User: Which surface of the target does this minibinder cover? The target is a universal stress protein from Paraburkholderia, possibly just one domain of it.

Target: MYKQILVAIDGSQSGRRALDEAVKIAKATGGRVQALYVVQHPARLVDVSSGFAEEQTRESPASDVATAALQEAKAVFAREGVTGSIRAAESSGEEIAAVIYRIAAEDDADLVVMGTRGLSGVKRLLLGSVAESFLRTADRPVMLVRSEEPNGA

Starting binder: EEEEELDEDGFRYELRRDENGRPVLVFYDEDDEPVAEFWRSDDTWHALIPRPPGPLGPGYSPAFPAAILRAMVEFFRALLRR

Modelled complex:
């Protein structure tokens, strides 16, 4: 169990913590890890009815973040001696959670690891919409991971 | 040693300690089956849900995702408040 691990990353600290936890688990089980970054494209930029269709360039900030996160995951796999792969997937009109679900099913993942968004205040979203949406449809083991700063006491 | 939970939606939690003395919050469904575990290690907290019911699975409750999120929030707050 926990030998086919899919970890969703997004360049955030929580996503990096999720990657680290997936690697720890894979080392303990002898399993493998696929790091998945879902690239979301703004749908409102596609307006062909007016004759103005703007395509996003490959050098958009979102593409740069995905490239950096996936290369970091690859470096982690190599450094830790874990069998791993990286994958970028596009979210064209789909929720990010739906893409994660589909790819987990394609890969027959037996664990999905994901981070949550960090808080932007005390009143907080401890979970971002991706994690919440994924929990609504999850049909396989899920681990949620969130980084936090140590509290002074 | 064990802390009793408060239950709003027919779900409950229990604070236990693992083999290393680390606090673990265990979440139970309506049938008292353990369905999620929450813990903190270093500066990272974790939630493991080993058998999520899915919307069509046996034991599914429409309140389950919200109850899990609420439990995670309360666990996080309790550990940070001291």
């Amino acid at each position: 169990m926990y030998k086919q691990i899919l970890v969703a990353i997004d360049g955030s600290q929580s996503g990096r913590r999720a990657l680290d936890e997936a690697v720890k688990i894979a080392k303990a089980t002898g399993g493998r890890v696929q790091a998945l970054y879902v690239v979301q494209h703004p749908a409102r930029l596609v307006d062909v009815s007016s004759g103005f269709a703007e395509e996003q360039t490959r050098e958009s900030p979102a593409s740069d973040v995905a490239t950096a996160a996936l290369q970091e995951a690859k470096a982690v796999f190599a450094r830790e001696g874990v069998t791993g792969s990286i994958r970028a997937a596009e979210s064209s009109g789909e929720e990010i959670a739906a893409v994660i679900y589909r790819i987990a099913a394609e890969d027959d993942a037996d664990l999905v690891v994901m981070g949550t968004r960090g808080l932007s205040g005390v009143k907080r979203l401890l979970l971002g919409s991706v994690a919440e949406s994924f929990l609504r449809t999850a049909d396989r083991p899920v681990m949620l991971v969130r980084s936090e700063e140590p509290n002074g006491a | 040693e064990e802390e009793e939970e408060l239950d709003e939606d027919g779900f409950r939690y229990e604070l236990r300690r693992d083999e290393n003395g680390r606090p673990v919050l265990v979440f139970y469904d309506e049938d008292d089956e353990p369905v999620a575990e929450f813990w903190r290690s270093d500066d990272t907290w974790h939630a493991l849900i080993p058998r999520p019911p899915g919307p069509l699975g046996p034991g599914y409750s429409p309140a389950f995702p919200a109850a899990i999120l609420r439990a995670m929030v309360e666990f996080f707050r309790a550990l940070l408040r001291r």

Model: It covers a strand near the target's C-terminus and the neighboring helices and loops. Binder strand 4 pairs with target residues V142 to R146, and binder helix 1 lies alongside. All structures and binding outcomes here come from a prediction model, with nothing measured in an assay.

User: Binder A47, in strand 4, makes a backbone hydrogen bond with target L144. What does A47W do?

Model: It is predicted to be deleterious, so the starting design remains the parent, the best so far. The variant has no reliable pose; tryptophan may be too bulky beside the paired strands.

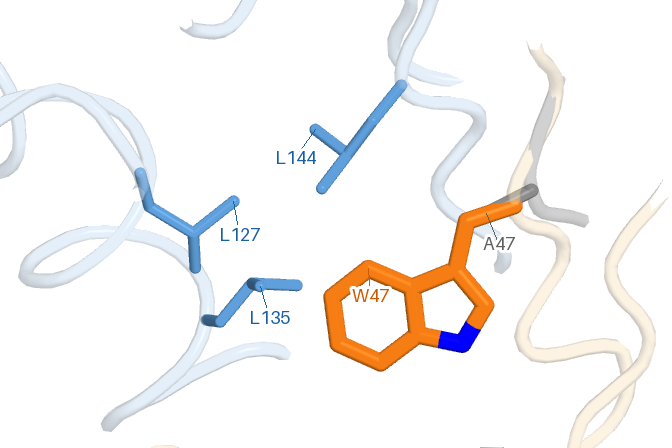
A47W with target L127, L135 and L144, showing the old side chain in gray, the new one in orange and target residues in blue. These views use one predicted model apiece and draw its polar contacts as dashes; a bond that most other predictions lack is treated as absent in the text.

User: F76, in helix 1, rests against target E148. What about F76D?

Model: This is a better predicted binder and becomes the parent. D76 has no steady target contact, and binder R40 loses its salt bridge to E148. However, binder W45, I68 and M72 gain packing against target S147, L135 and V145, respectively, so the benefit may be indirect.

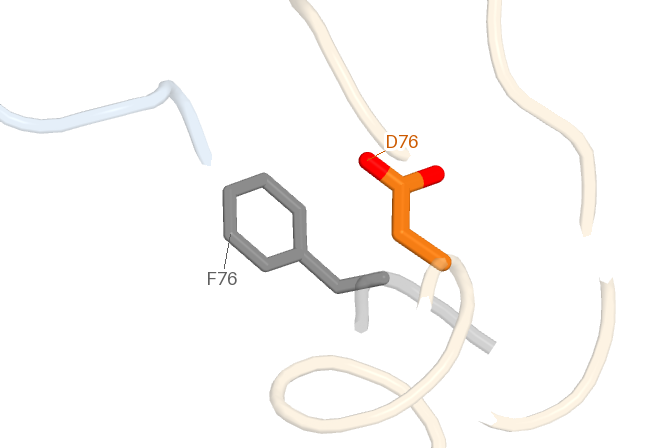
F76D, with the old binder laid onto the new pose and no target residue close enough to draw.

User: H46, in strand 4, touches and hydrogen-bonds to target E21. How does H46F fare?

Model: The mutation is predicted to be beneficial and is carried forward. F46 lies against E21 and target V145, while binder W45 leaves S147. Covering the nonpolar valine probably outweighs the lost hydrogen bond.

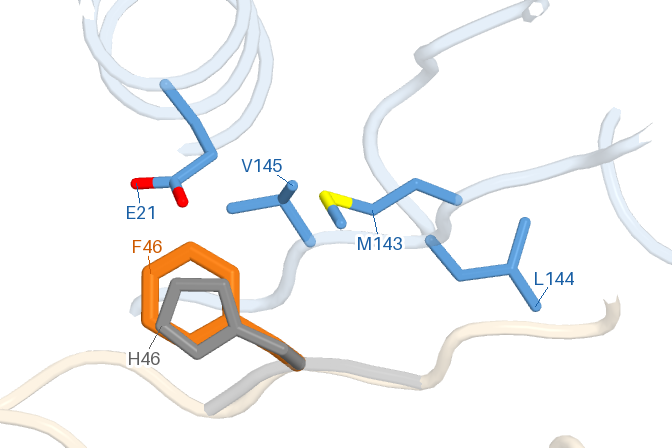
H46F with target E21, M143, L144 and V145.

User: L69, in helix 1, contacts target T116, A131 and E132. And L69A?

Model: That gives a poorer predicted binder. A69 touches target L127 instead, and binder M72 loses target L144 and V145. Alanine likely underfills the space, loosening the helix's fit.

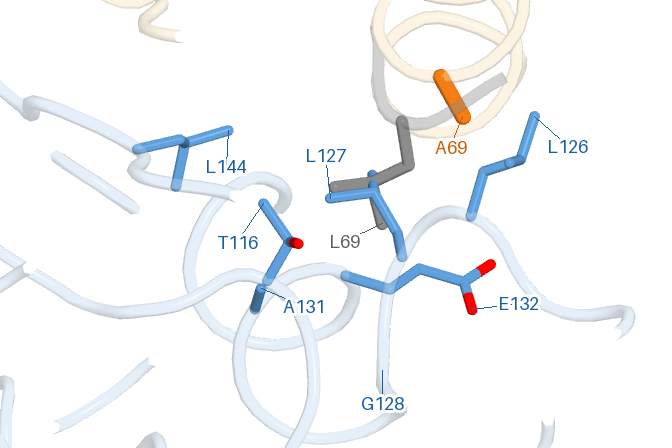
L69A with target residues including T116, L127, A131 and E132.

User: Loop residue S61 has no steady target contact. What happens with S61R?

Model: It is predicted to be strongly deleterious, and no dependable pose emerges. The contacts do not explain why.

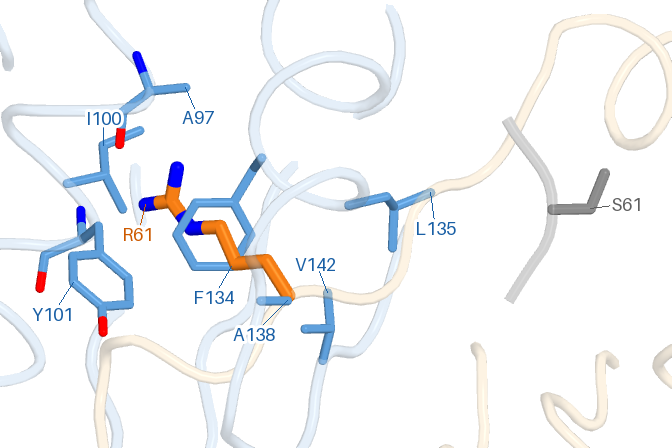
S61R laid onto the parent's pose, with target residues including Y101, F134 and L135.

User: F46 sits against target E21 and V145. What does F46Y do?

Model: The predicted effect is neutral, so the parent keeps phenylalanine. Y46 retains both contacts, although binder V73 loses target L127. The shared ring seems to do the work, with the hydroxyl adding little.

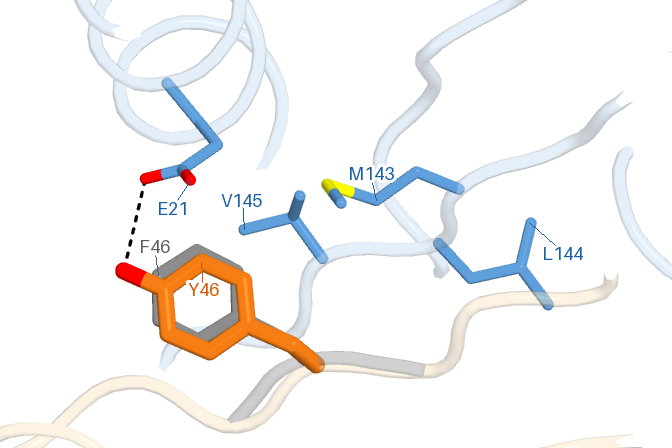
F46Y with target E21, M143, L144 and V145.

User: Loop residue P50 only grazes target Y2 and P141. How about P50A?

Model: The variant is a poorer predicted binder. A50 brushes target R140 and P141, the pose shifts, and binder P65 and I68 lose target L135. Proline's rigidity may hold the loop in a shape that positions the helix.

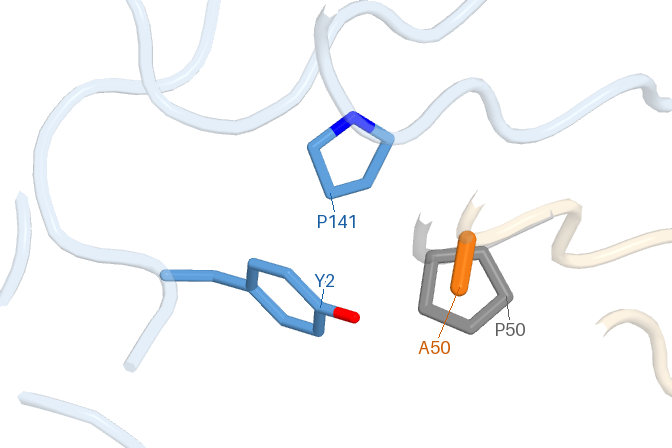
P50A with target Y2 and P141.

User: V73, in helix 1, contacts target L127. What comes of V73L?

Model: This mutation is predicted to be strongly deleterious. L73 leans on target R146 instead, while binder L69 trades target T116 for L126. The different side-chain shape may disturb how the helix sits.

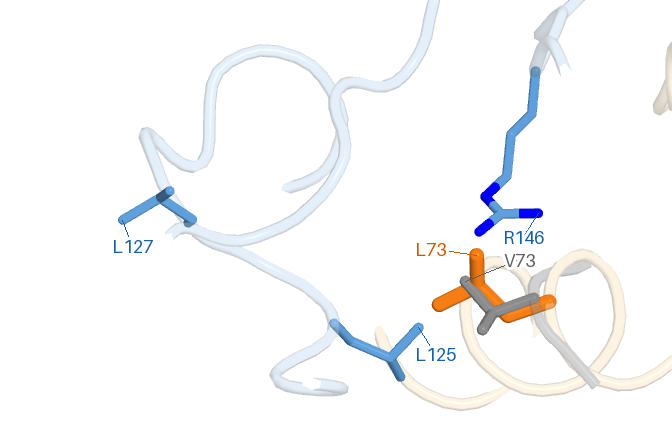
V73L with target L125, L127 and R146.

User: W45, in strand 4, lies against target R146 and E148 and makes a backbone hydrogen bond with R146. And W45Q?

Model: A better predicted binder results, and it becomes the parent. Q45 keeps the backbone bond but gives up the packing; binder M72 and V73 also lose target V145 and L127, respectively. These losses do not explain the gain, though a neutral polar side chain may suit the charged surroundings better than a large ring.

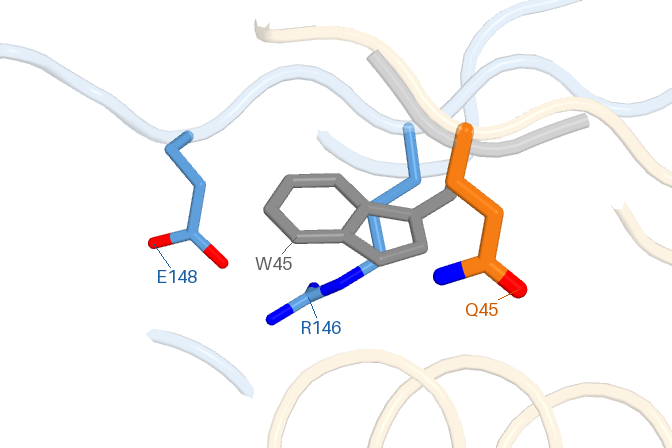
W45Q with target R146 and E148.

User: In this parent, P50 just brushes target P141. What does P50H do?

Model: It is predicted to be deleterious. H50 has only glancing contact with target Y2 and P141, though binder I49 gains packing on V142. As with alanine, losing proline's backbone constraint is a plausible cause.

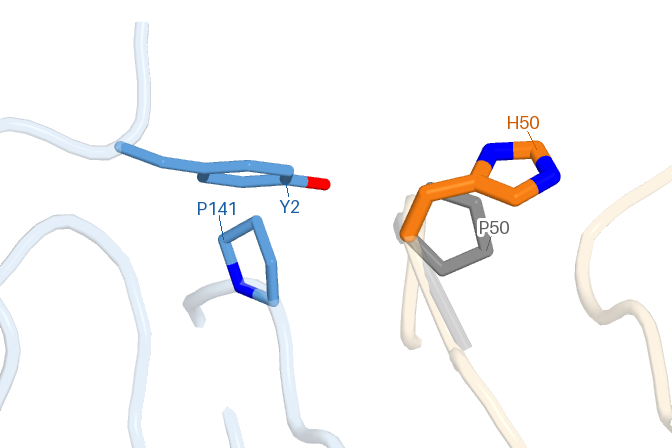
P50H with target Y2 and P141.

User: Q45 makes that backbone bond with target R146. What about Q45R?

Model: It makes a far poorer predicted binder, with no trustworthy pose. A positive charge near R146 may be repelled, a problem neither glutamine nor tryptophan has.

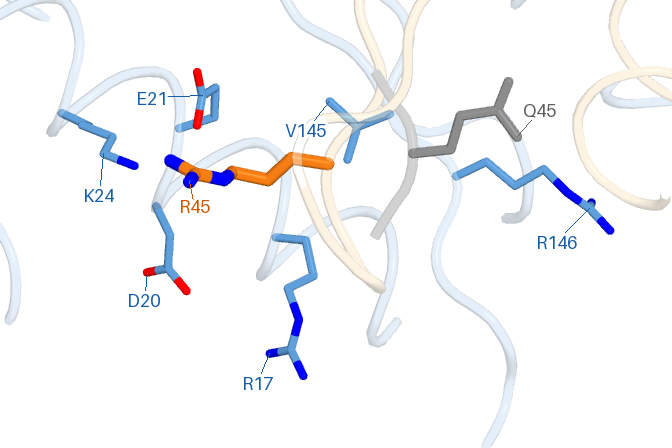
Q45R laid onto the parent's pose, with target residues including R17, E21 and R146.

User: S61 still has no steady target contact. How does S61R fare now that the parent carries Q45?

Model: Again it is predicted to be strongly deleterious, and the binder cannot be placed reliably. The loop may lack room for a long, charged side chain, but no contact confirms this.

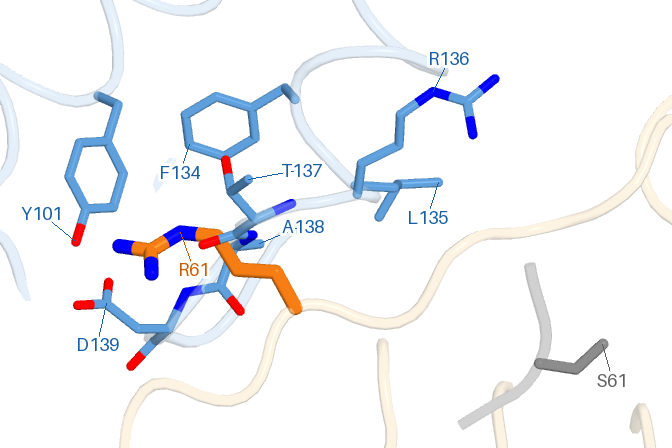
S61R laid onto the parent's pose, with target residues including F134, L135 and R136.

User: I68, in helix 1, rests on target L135. And I68M?

Model: The variant is a much poorer predicted binder. M68 finds no steady target contact, and the pose moves. Branched isoleucine probably fits against the leucine more firmly than flexible methionine can.

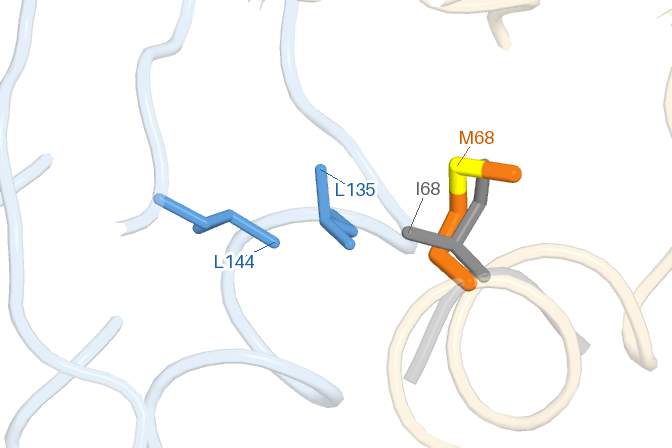
I68M with target L135 and L144.

User: V73 now only grazes target R146. What happens with V73H?

Model: That is predicted to be deleterious. H73 also just grazes R146. Binder D43 and Q45 gain hydrogen bonds to target E148 and R146, respectively, and binder M72 regains target V145, so the contacts do not account for the decline.

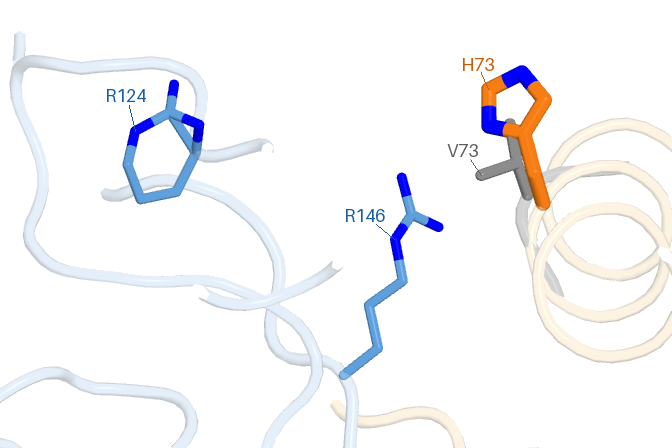
V73H with target R124 and R146.

User: And V73A, from that same light contact with target R146?

Model: It too is a poorer predicted binder. A73 still skims R146, and the same Q45 and M72 contacts appear. Since larger and smaller replacements all fall short, valine's particular shape may help seat the helix.

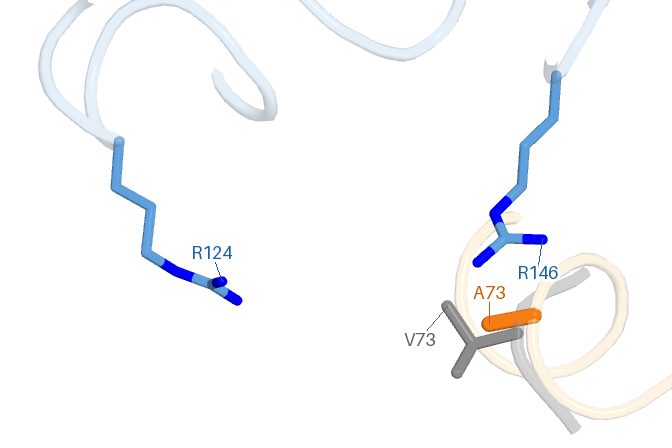
V73A with target R124 and R146.

User: Loop residue G57 makes no steady target contact. What does G57S do?

Model: It is predicted to be neutral, leaving the parent unchanged. S57 also stays clear of the target, and the loop apparently has room for a small side chain.

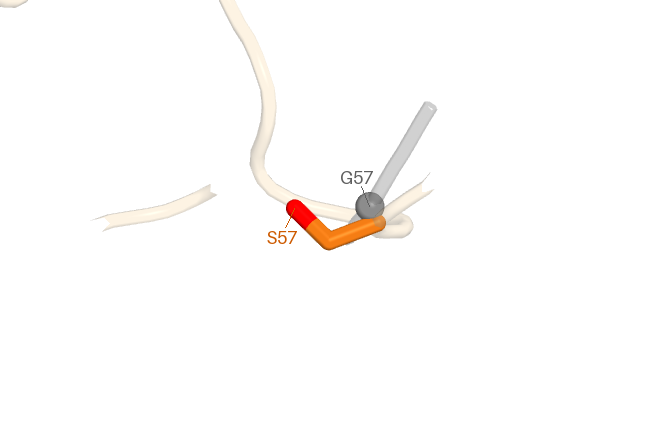
G57S, with no target residue close enough to draw.

User: Loop residue P52 lies against target A138 and R140. How about P52E?

Model: The mutation is predicted to be strongly deleterious and yields no reliable pose. Glutamate could in principle pair with R140, but proline's compact ring and fixed backbone probably matter more.

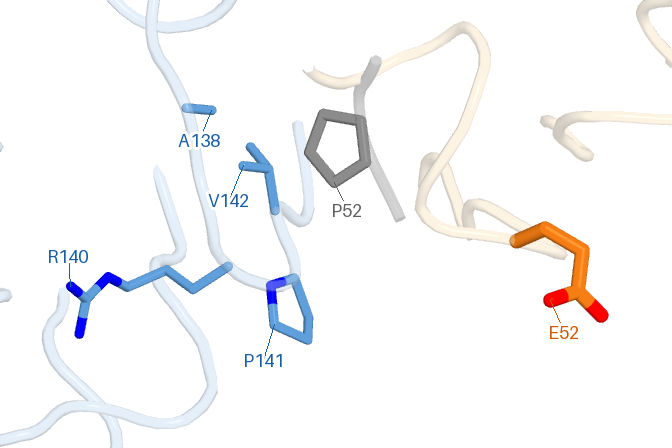
P52E laid onto the parent's pose, with target A138, R140, P141 and V142.

User: L69 now contacts target T116, G128 and E132. What about L69F?

Model: A poorer predicted binder results. F69 touches target T116 and L127, while binder I49 and M72 both lose target L144. With alanine apparently too small and phenylalanine too bulky, leucine seems the closest fit.

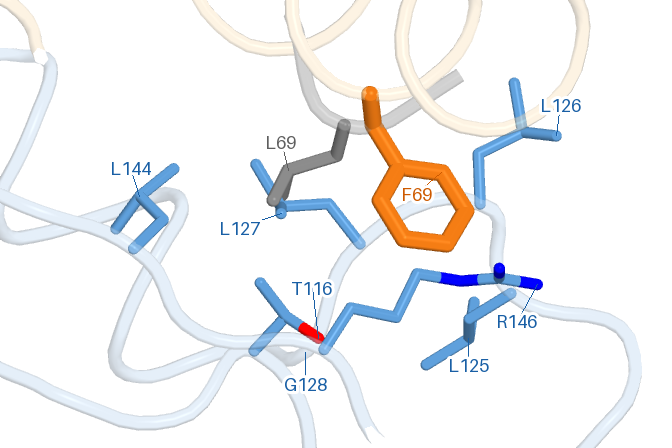
L69F with target residues including T116, L127, G128 and L144.

User: Which design comes out best overall?

Model: The one carrying F76D, H46F and W45Q, a far better predicted binder than the start, with a confidently modeled interface. In it, binder D76 forms a salt bridge with target R146, although it also sits near the like-charged E148.

Final binder: EEEEELDEDGFRYELRRDENGRPVLVFYDEDDEPVAEFWRSDDTQFALIPRPPGPLGPGYSPAFPAAILRAMVEFDRALLRR

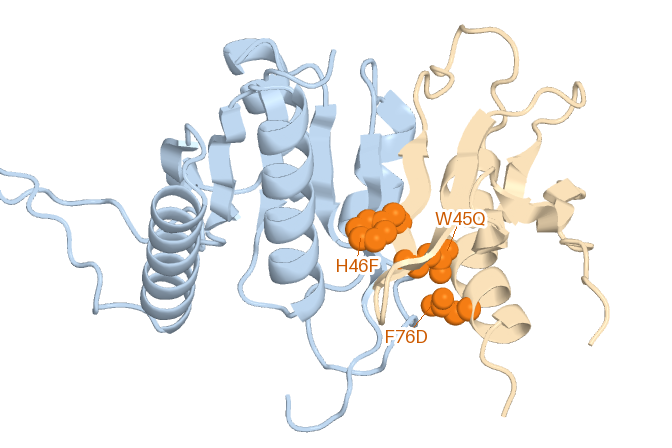
The final complex, with the target in pale blue, the binder in pale orange and side chains that differ from the start as orange spheres.

User: So what does this target want from a binder?

Model: The predictions favor a paired strand supported by a closely fitted helix. Binder Q45, A47 and I49 make backbone bonds with target R146, L144 and V142, respectively. Along that strand, they favor a neutral polar side chain at 45, a small one at 47, and phenylalanine or tyrosine at 46, over target E21 and V145. Binder W39 and L48 cover target M143, and binder D43 and T44 engage target R17, though no variant tests these four.

In the helix, the favored residues are I68 against target L135, L69 against target T116, G128 and E132, valine at 73 and aspartate at 76. Binder P65 and M72 add packing, and the loop does best with prolines at 50 and 52. The predictions argue against arginine at 45 or 61, tryptophan at 47, and reshaping the side chains at 68, 69 or 73, even where a substitution adds contacts.